Biochemist: The site on this mRNA interferase, from Bacteria candidate phyla, sets basic side chains beside hydrophobic ones and a polar stretch. How does an antibody Fv cover the greasy parts while satisfying the charges?

The target sequence is: MNDFDSWNILKQKIHARSSAFGLYANSGDVWIASLGQNIGVEQNGKGINFARPVLIVSKFNSQMVWVVPLSTKQKKVDFYFNFVDPYKQPNSLILAQLRLISTKRLKRKIYKLPKNQLDDIKNRLKTYL

The starting Fv is: VH: EVKLLESGPGLVQPSQTLSLTCTVSGFSLSEFEVSWVRQPPGKGLEWIAAIWLDGVKFYNSALKSRLSINRDTSKSQVFLKMNSLQTEDTAIYFCTRTSALYGAQYWGPGTMVTVSS VL: DIQMTQSPPSLSASLGDKVTITCQASQDVSKLLAWYQQKPGKAPRQLIRYADTLDLGTPSRFSGSGSGRDFSFSISNVASEDIASYYCLQTDDLYTFGAGTKLEIK

Folding the sequences together gives this model.
Amino acid sequence: MNDFDSWNILKQKIHARSSAFGLYANSGDVWIASLGQNIGVEQNGKGINFARPVLIVSKFNSQMVWVVPLSTKQKKVDFYFNFVDPYKQPNSLILAQLRLISTKRLKRKIYKLPKNQLDDIKNRLKTYL
Amino acid sequence: EVKLLESGPGLVQPSQTLSLTCTVSGFSLSEFEVSWVRQPPGKGLEWIAAIWLDGVKFYNSALKSRLSINRDTSKSQVFLKMNSLQTEDTAIYFCTRTSALYGAQYWGPGTMVTVSS
Amino acid sequence: DIQMTQSPPSLSASLGDKVTITCQASQDVSKLLAWYQQKPGKAPRQLIRYADTLDLGTPSRFSGSGSGRDFSFSISNVASEDIASYYCLQTDDLYTFGAGTKLEIK
């Protein structure tokens, strides 16, 4: 069974569950979320949960958020935002991979970014719009 | 400097309730997850409970009906209660700062709990 | 409810040997797996996170590999200070430790 078939099975299970974590998810939070198996350069998740850490940039309601994926690789390109996380580990945000997700995709809260850093990230995202 | 320190009663009797305290310093409980892990003498490690930075609580499914984890962020303390103790609950109990991404990097020294008549 | 099967339960090695310990997860955990060393009477020490990333202060003779379900941990050039028990930990769905491997030097 290829990754698209496996993701389709998991996707249906995710769709059927409640959005219990939506009440606890807020802008600035970093969560592990099921991103799935996607198309071309679109960010995929890994493992059986097709998951990856994401930053919640904006919360619209308990069901709907905009997220940007994290990467352990830092790059000197316009759409990478390099930072050091609260665990003192180098990380980056791939700003060009901004997307809507349902809060049903959220698995685990990891940490929260400082407000000033979130504001910097939002300002960088605005330059693409 | 990140530190965790467990405290507990040492000796307790079967059927009683265990109360453990983990006192942390060098980080805020509102920013990091803390877990409890136990180790029976001569045996392996067993994760038993966690409390997230936002206060959401998780328990080992085999023990869930007997466990309660709580915290007081202003006092930098995490609490574990375990009801209906049995001799099999004799173990060293550790608190540790855990993360899905970064594992369990910081541990307390552990506190020995003996469940005996 | 992820189970971790760790092998072997014990190892006996000579100084300078290379030893390998394995962990198998009951389901795919991506690379969300860590390795611990525990000496008698002490708290565990994390050596490796994210399957293959050495923690600060971990000697380079320790290594980890794997992804998905199958993971390996190796010590090259085993030294007397490596006498300990070793555990894997999956961190994808809460936390599950392997049963442990006791390393002895003969």

Structural biologist: Every structure and effect here is a model's prediction, untested by experiment. Numbering is sequential along each chain; antibody residues are marked heavy or light, and all others belong to the target.

Biochemist: What about valine in place of heavy Ala100, serine in place of light Asp28 and glycine in place of light Ser30?

Structural biologist: The alanine grazes Ile32, Arg108 and Ile110. Light Asp28 rests on Gly47 and Ile48, hydrogen-bonding to the latter's backbone, and light Ser30 brushes Lys46 and Gly47. Predicted affinity is about the same, so the starting design stays. Valine fits more closely while both light positions lose contact, so gain and loss may cancel.

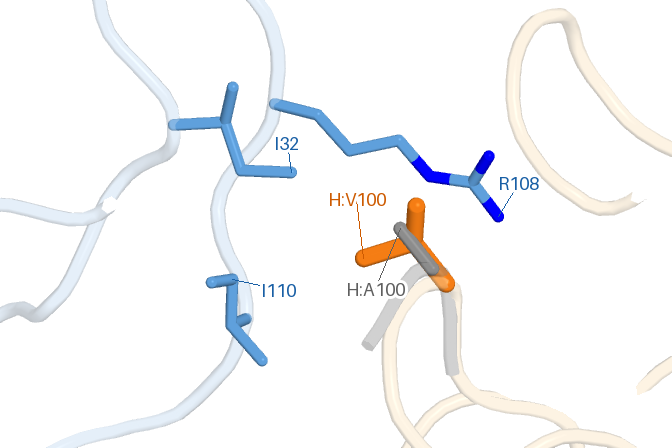
Valine (orange) in place of heavy Ala100 (gray), with target Ile32, Arg108 and Ile110 (blue). Each close-up shows one of several predicted models, with close polar atoms joined by dashes; the description keeps to bonds found in a majority of the models.

Biochemist: And threonine in place of heavy Asp54, with aspartate in place of light Thr91?

Structural biologist: Heavy Asp54 forms a salt bridge with Lys109, and the light Thr91 backbone hydrogen-bonds to Arg108. This variant is far less likely to bind, by the model. It has no reliable placement to show why.

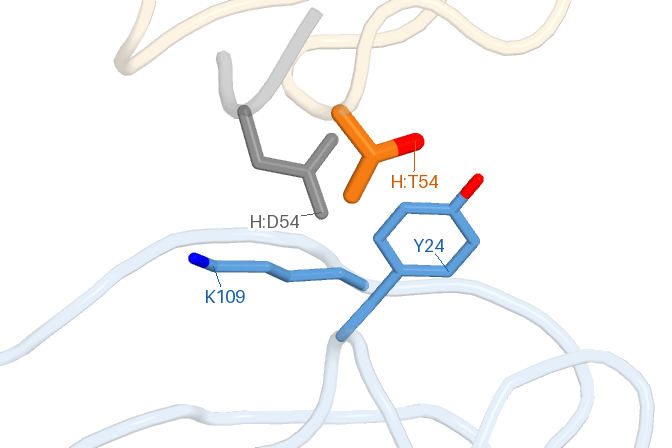
Threonine in place of heavy Asp54, near target Tyr24 and Lys109.

Biochemist: Valine in place of heavy Trp52, and leucine in place of heavy Tyr102?

Structural biologist: The tryptophan lies against Phe21, Trp31, Arg108 and Lys109. The tyrosine hydrogen-bonds to Asp85 and Asn91 and contacts Tyr87 and Gln89. The pair is predicted to impair binding severely, leaving the geometry uncertain. Leucine cannot make those hydrogen bonds, which may contribute.

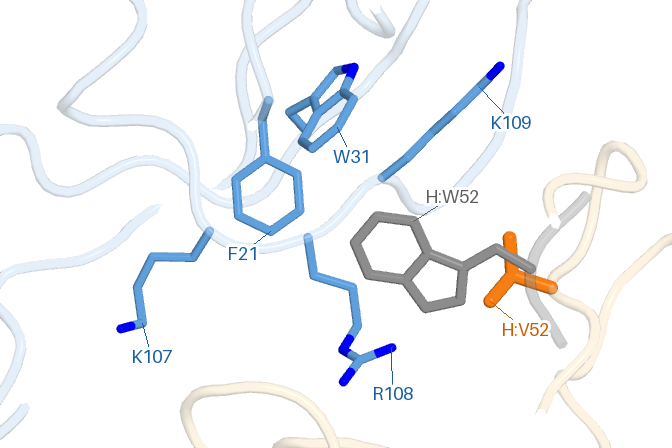
Valine in place of heavy Trp52, with target Phe21, Trp31, Arg108 and Lys109.

Biochemist: How about lysine in place of heavy Ser99 and tryptophan in place of light Tyr95?

Structural biologist: The serine sits against Tyr87, while the tyrosine lies along Arg108 and hydrogen-bonds to it. Predicted affinity is much lower. No dependable complex emerges, but either larger side chain could crowd the interface.

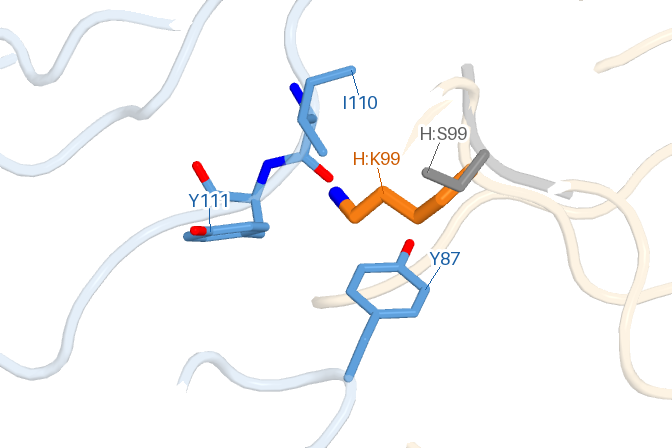
Lysine in place of heavy Ser99, with target Tyr87, Ile110 and Tyr111.

Biochemist: Within the heavy chain, what of valine in place of Leu29, aspartate in place of Trp52 and isoleucine in place of Val56?

Structural biologist: Heavy Leu29 has no lasting target contact, heavy Trp52 covers its aromatic and basic patch, and heavy Val56 meets Tyr24. These mutations are expected to enhance affinity greatly, giving the best design so far. Yet only the isoleucine reaches the target, skimming Phe21 and Tyr24, so the contacts do not explain the gain. Aspartate may suit the positive charge of nearby Arg108 and Lys109, though its effect is not isolated.

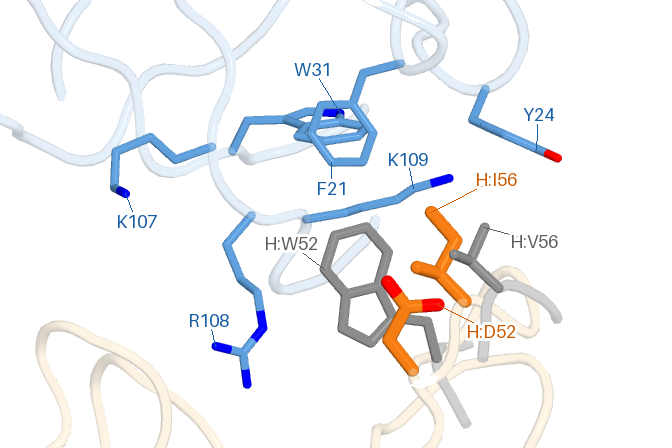
Aspartate in place of heavy Trp52 and isoleucine in place of heavy Val56, with target Phe21, Tyr24, Arg108 and Lys109.

Biochemist: On that background, serine in place of heavy Thr98 and threonine in place of light Asp55?

Structural biologist: Heavy Thr98 just reaches Tyr87; light Asp55 has no stable target partner. This variant is predicted to improve binding and is carried forward. Contacts at both positions are unchanged, leaving the cause unclear.

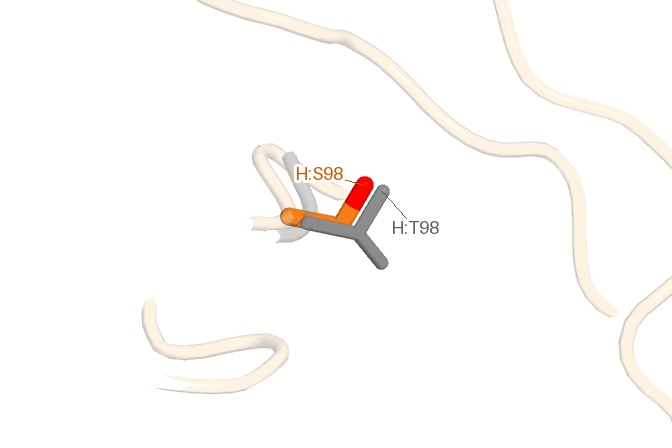
Serine in place of heavy Thr98.

Biochemist: Then valine in place of heavy Ser98, with isoleucine in place of heavy Tyr102?

Structural biologist: The serine brushes Tyr87, and the tyrosine bonds to Asp85 and Asn91. By the model, binding is far less likely, with no clear docking arrangement. Losing the tyrosine's ring and hydroxyl is again a plausible cause.

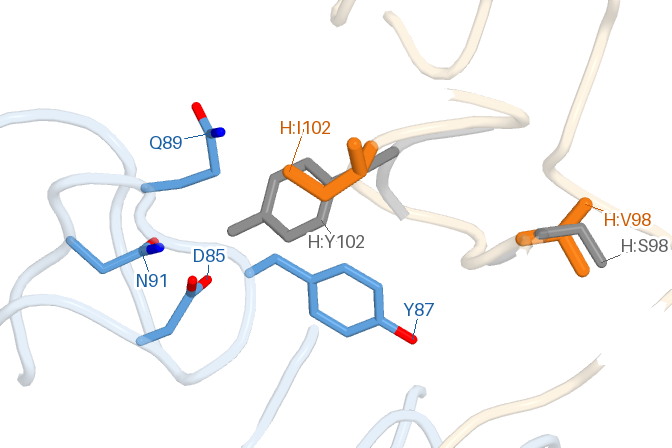
Valine in place of heavy Ser98 and isoleucine in place of heavy Tyr102, with target Asp85, Tyr87 and Asn91.

Biochemist: What about glycine in place of heavy Asp54 and serine in place of light Asp92?

Structural biologist: Heavy Asp54 now touches Tyr24 besides pairing with Lys109; light Asp92 grazes Ile48 and Asn49. Predicted affinity is higher, making this the best design so far. The glycine backbone hydrogen-bonds to Tyr24, and the serine skims Asn49. Glycine's flexibility may let CDR-H2 settle against the target, offsetting the lost salt bridge, but either mutation could be responsible.

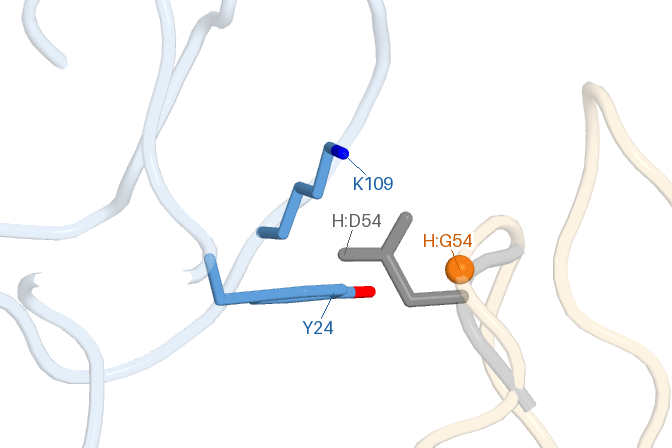
Glycine in place of heavy Asp54, with target Tyr24 and Lys109.

Biochemist: And serine in place of heavy Gly55, plus valine in place of light Leu94?

Structural biologist: The glycine lightly touches Tyr24, and the leucine Arg108. The pair is expected to reduce affinity and is dropped. Valine keeps its faint contact, but serine loses Tyr24, and light Tyr50 comes away from Thr72. Perhaps a stiffer loop shifts the fit.

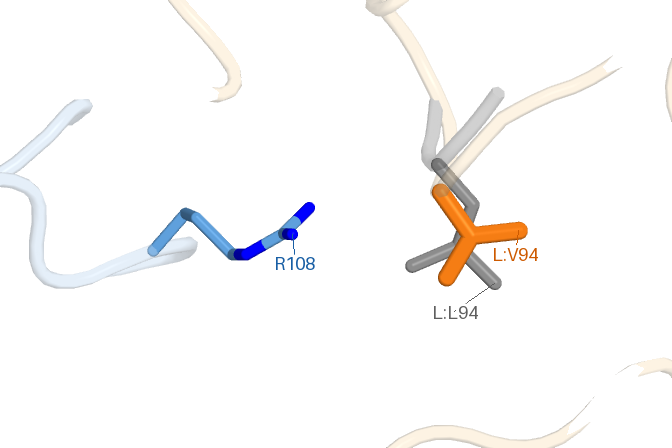
Valine in place of light Leu94, beside target Arg108.

Biochemist: Leucine in place of heavy Tyr102, now with asparagine in place of light Ser92?

Structural biologist: The tyrosine spans the stretch from Asp85 to Asn91, whereas the serine hardly reaches Asn49. Predicted affinity falls steeply, and the complex is poorly defined. Every variant lacking this tyrosine fares similarly, suggesting that an aliphatic side chain cannot replace it.

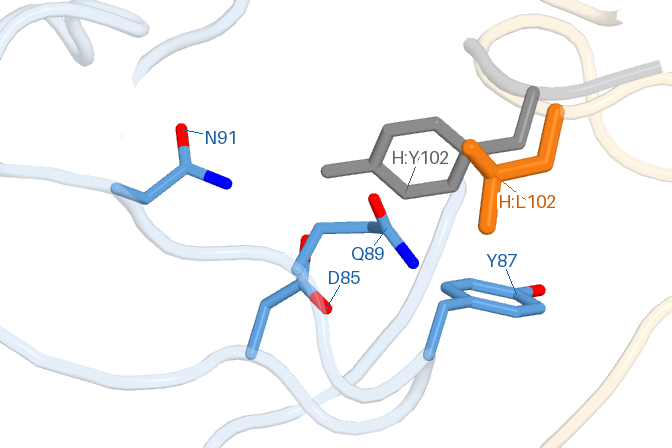
Leucine in place of heavy Tyr102, with target Asp85, Tyr87, Gln89 and Asn91.

Biochemist: What of proline in place of heavy Glu33, aspartate in place of heavy Leu101 and proline in place of light Leu94?

Structural biologist: The glutamate forms a salt bridge with Arg108, which light Leu94 grazes. Heavy Leu101 nestles against Ile32, Pro53 and Ile110. The model makes this variant much less likely to bind and cannot place it reliably. Charge on a hydrophobic patch, the missing salt bridge or loops constrained by proline could each be costly.

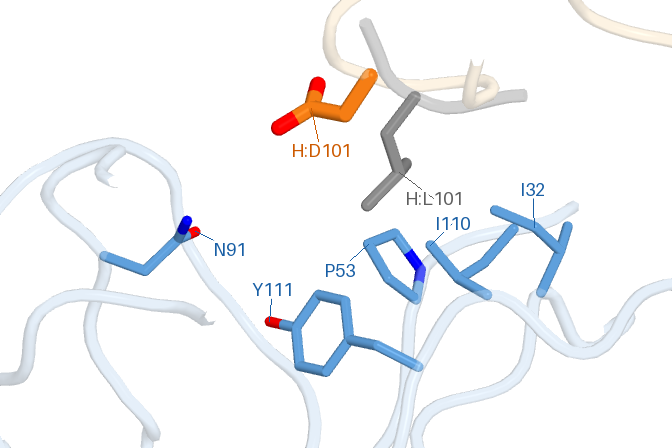
Aspartate in place of heavy Leu101, with target Ile32, Pro53 and Ile110.

Biochemist: Lysine in place of heavy Ser99, tyrosine in place of heavy Ala100 and asparagine in place of light Tyr50?

Structural biologist: The serine meets Tyr87, the alanine brushes Arg108 and Ile110, and light Tyr50 leans on Thr72. These mutations are predicted to impair binding greatly. With no trustworthy structure, crowding by a bulkier CDR-H3 is only a guess.

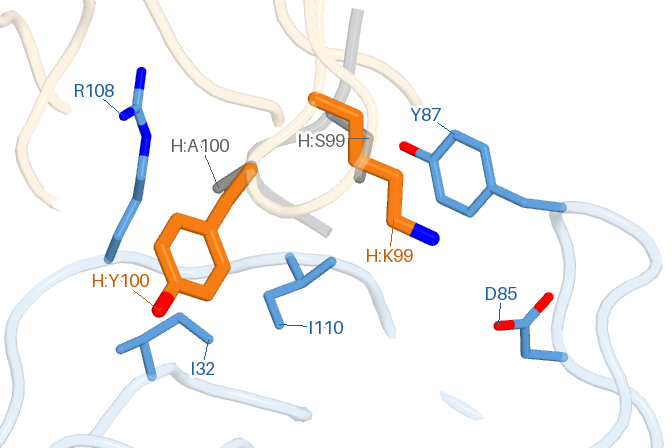
Lysine in place of heavy Ser99 and tyrosine in place of heavy Ala100, with target Tyr87, Arg108 and Ile110.

Biochemist: What if asparagine in place of light Tyr50 comes with leucine in place of heavy Gln105?

Structural biologist: The tyrosine rests on Thr72, and the glutamine just reaches Gln89. Predicted affinity is essentially unchanged, and neither mutation is kept. Neither new residue holds a target contact, so the old ones appear dispensable. That points toward the heavy mutations in the previous variant.

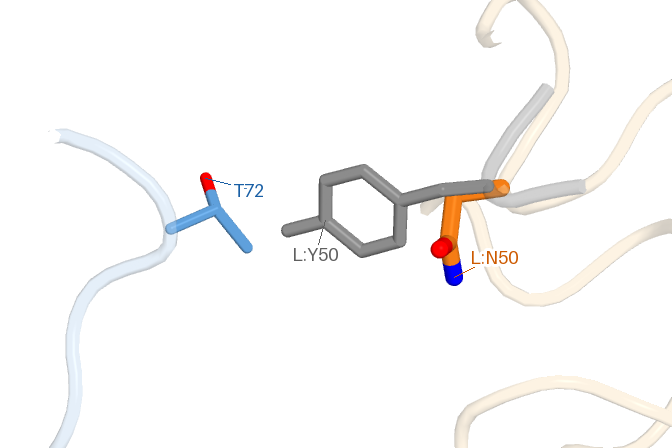
Asparagine in place of light Tyr50, with target Thr72.

Biochemist: How about arginine in place of heavy Ser98 and isoleucine in place of heavy Leu101?

Structural biologist: The serine skims Tyr87; the leucine covers Ile32, Pro53 and Ile110. This pair is expected to reduce affinity sharply. Yet isoleucine keeps the same partners, and the arginine backbone gains a hydrogen bond to Tyr87. The contacts offer no explanation, though arginine's bulk and charge or isoleucine's branching might matter.

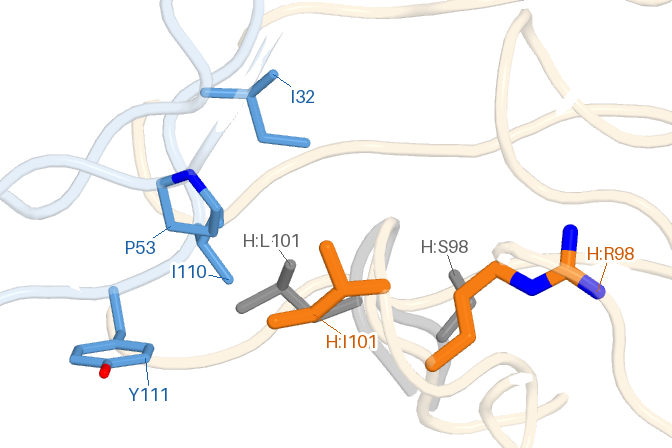
Arginine in place of heavy Ser98 and isoleucine in place of heavy Leu101, with target Ile32, Pro53 and Ile110.

Biochemist: In the heavy chain, tryptophan in place of Asp52, glutamine in place of Arg97 and histidine in place of Leu101?

Structural biologist: The aspartate grazes Tyr24 and Lys109, the arginine brushes Tyr87, and the leucine occupies its hydrophobic patch. Predicted affinity is far lower, with no settled arrangement. Polar histidine may suit that patch poorly, and restoring tryptophan may undo an earlier gain.

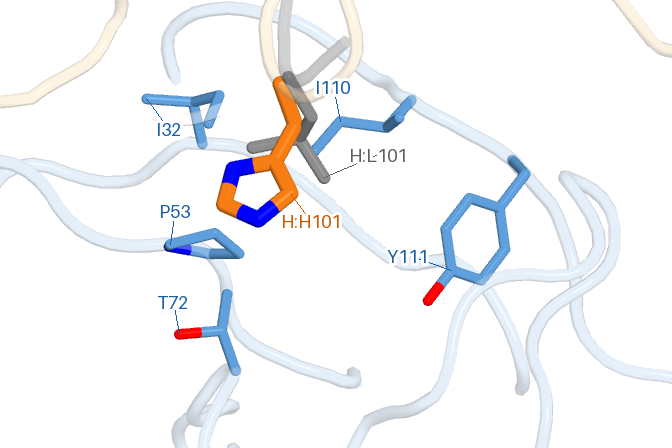
Histidine in place of heavy Leu101, with target Ile32, Pro53 and Ile110.

Biochemist: Which design comes out best overall?

Structural biologist: The one carrying heavy Val29, Asp52, Gly54, Ile56 and Ser98 with light Thr55 and Ser92. Its interface is confidently modelled, and its predicted affinity is far higher than at the start.

Its sequence is: VH: EVKLLESGPGLVQPSQTLSLTCTVSGFSVSEFEVSWVRQPPGKGLEWIAAIDLGGIKFYNSALKSRLSINRDTSKSQVFLKMNSLQTEDTAIYFCTRSSALYGAQYWGPGTMVTVSS VL: DIQMTQSPPSLSASLGDKVTITCQASQDVSKLLAWYQQKPGKAPRQLIRYADTLTLGTPSRFSGSGSGRDFSFSISNVASEDIASYYCLQTSDLYTFGAGTKLEIK

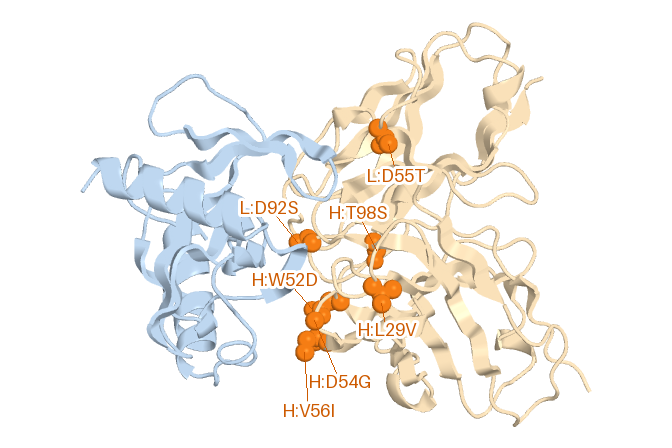
The final complex, with the target pale blue, the binder pale orange and side chains that differ from the start as orange spheres.

Biochemist: So what does this target want from a binder?

Structural biologist: The predictions favor a CDR-H3 with tyrosine at heavy 102, offering hydrogen bonds to Asp85 and Asn91, and leucine at heavy 101 against Ile32, Pro53 and Ile110. Around these, heavy Glu33 and light Tyr95 give Arg108 polar partners, heavy Phe32 covers Pro86 and Tyr87, and heavy Leu53 lies along Lys109 to Tyr111. Small serines are favored at heavy 98 and 99, as is a CDR-H2 with aspartate at heavy 52, glycines at 54 and 55, and isoleucine at 56.

They argue against aliphatic residues at heavy 102, polar or beta-branched ones at heavy 101, and long basic ones at heavy 98 or 99. Because the mutations come in groups, each preference remains an inference.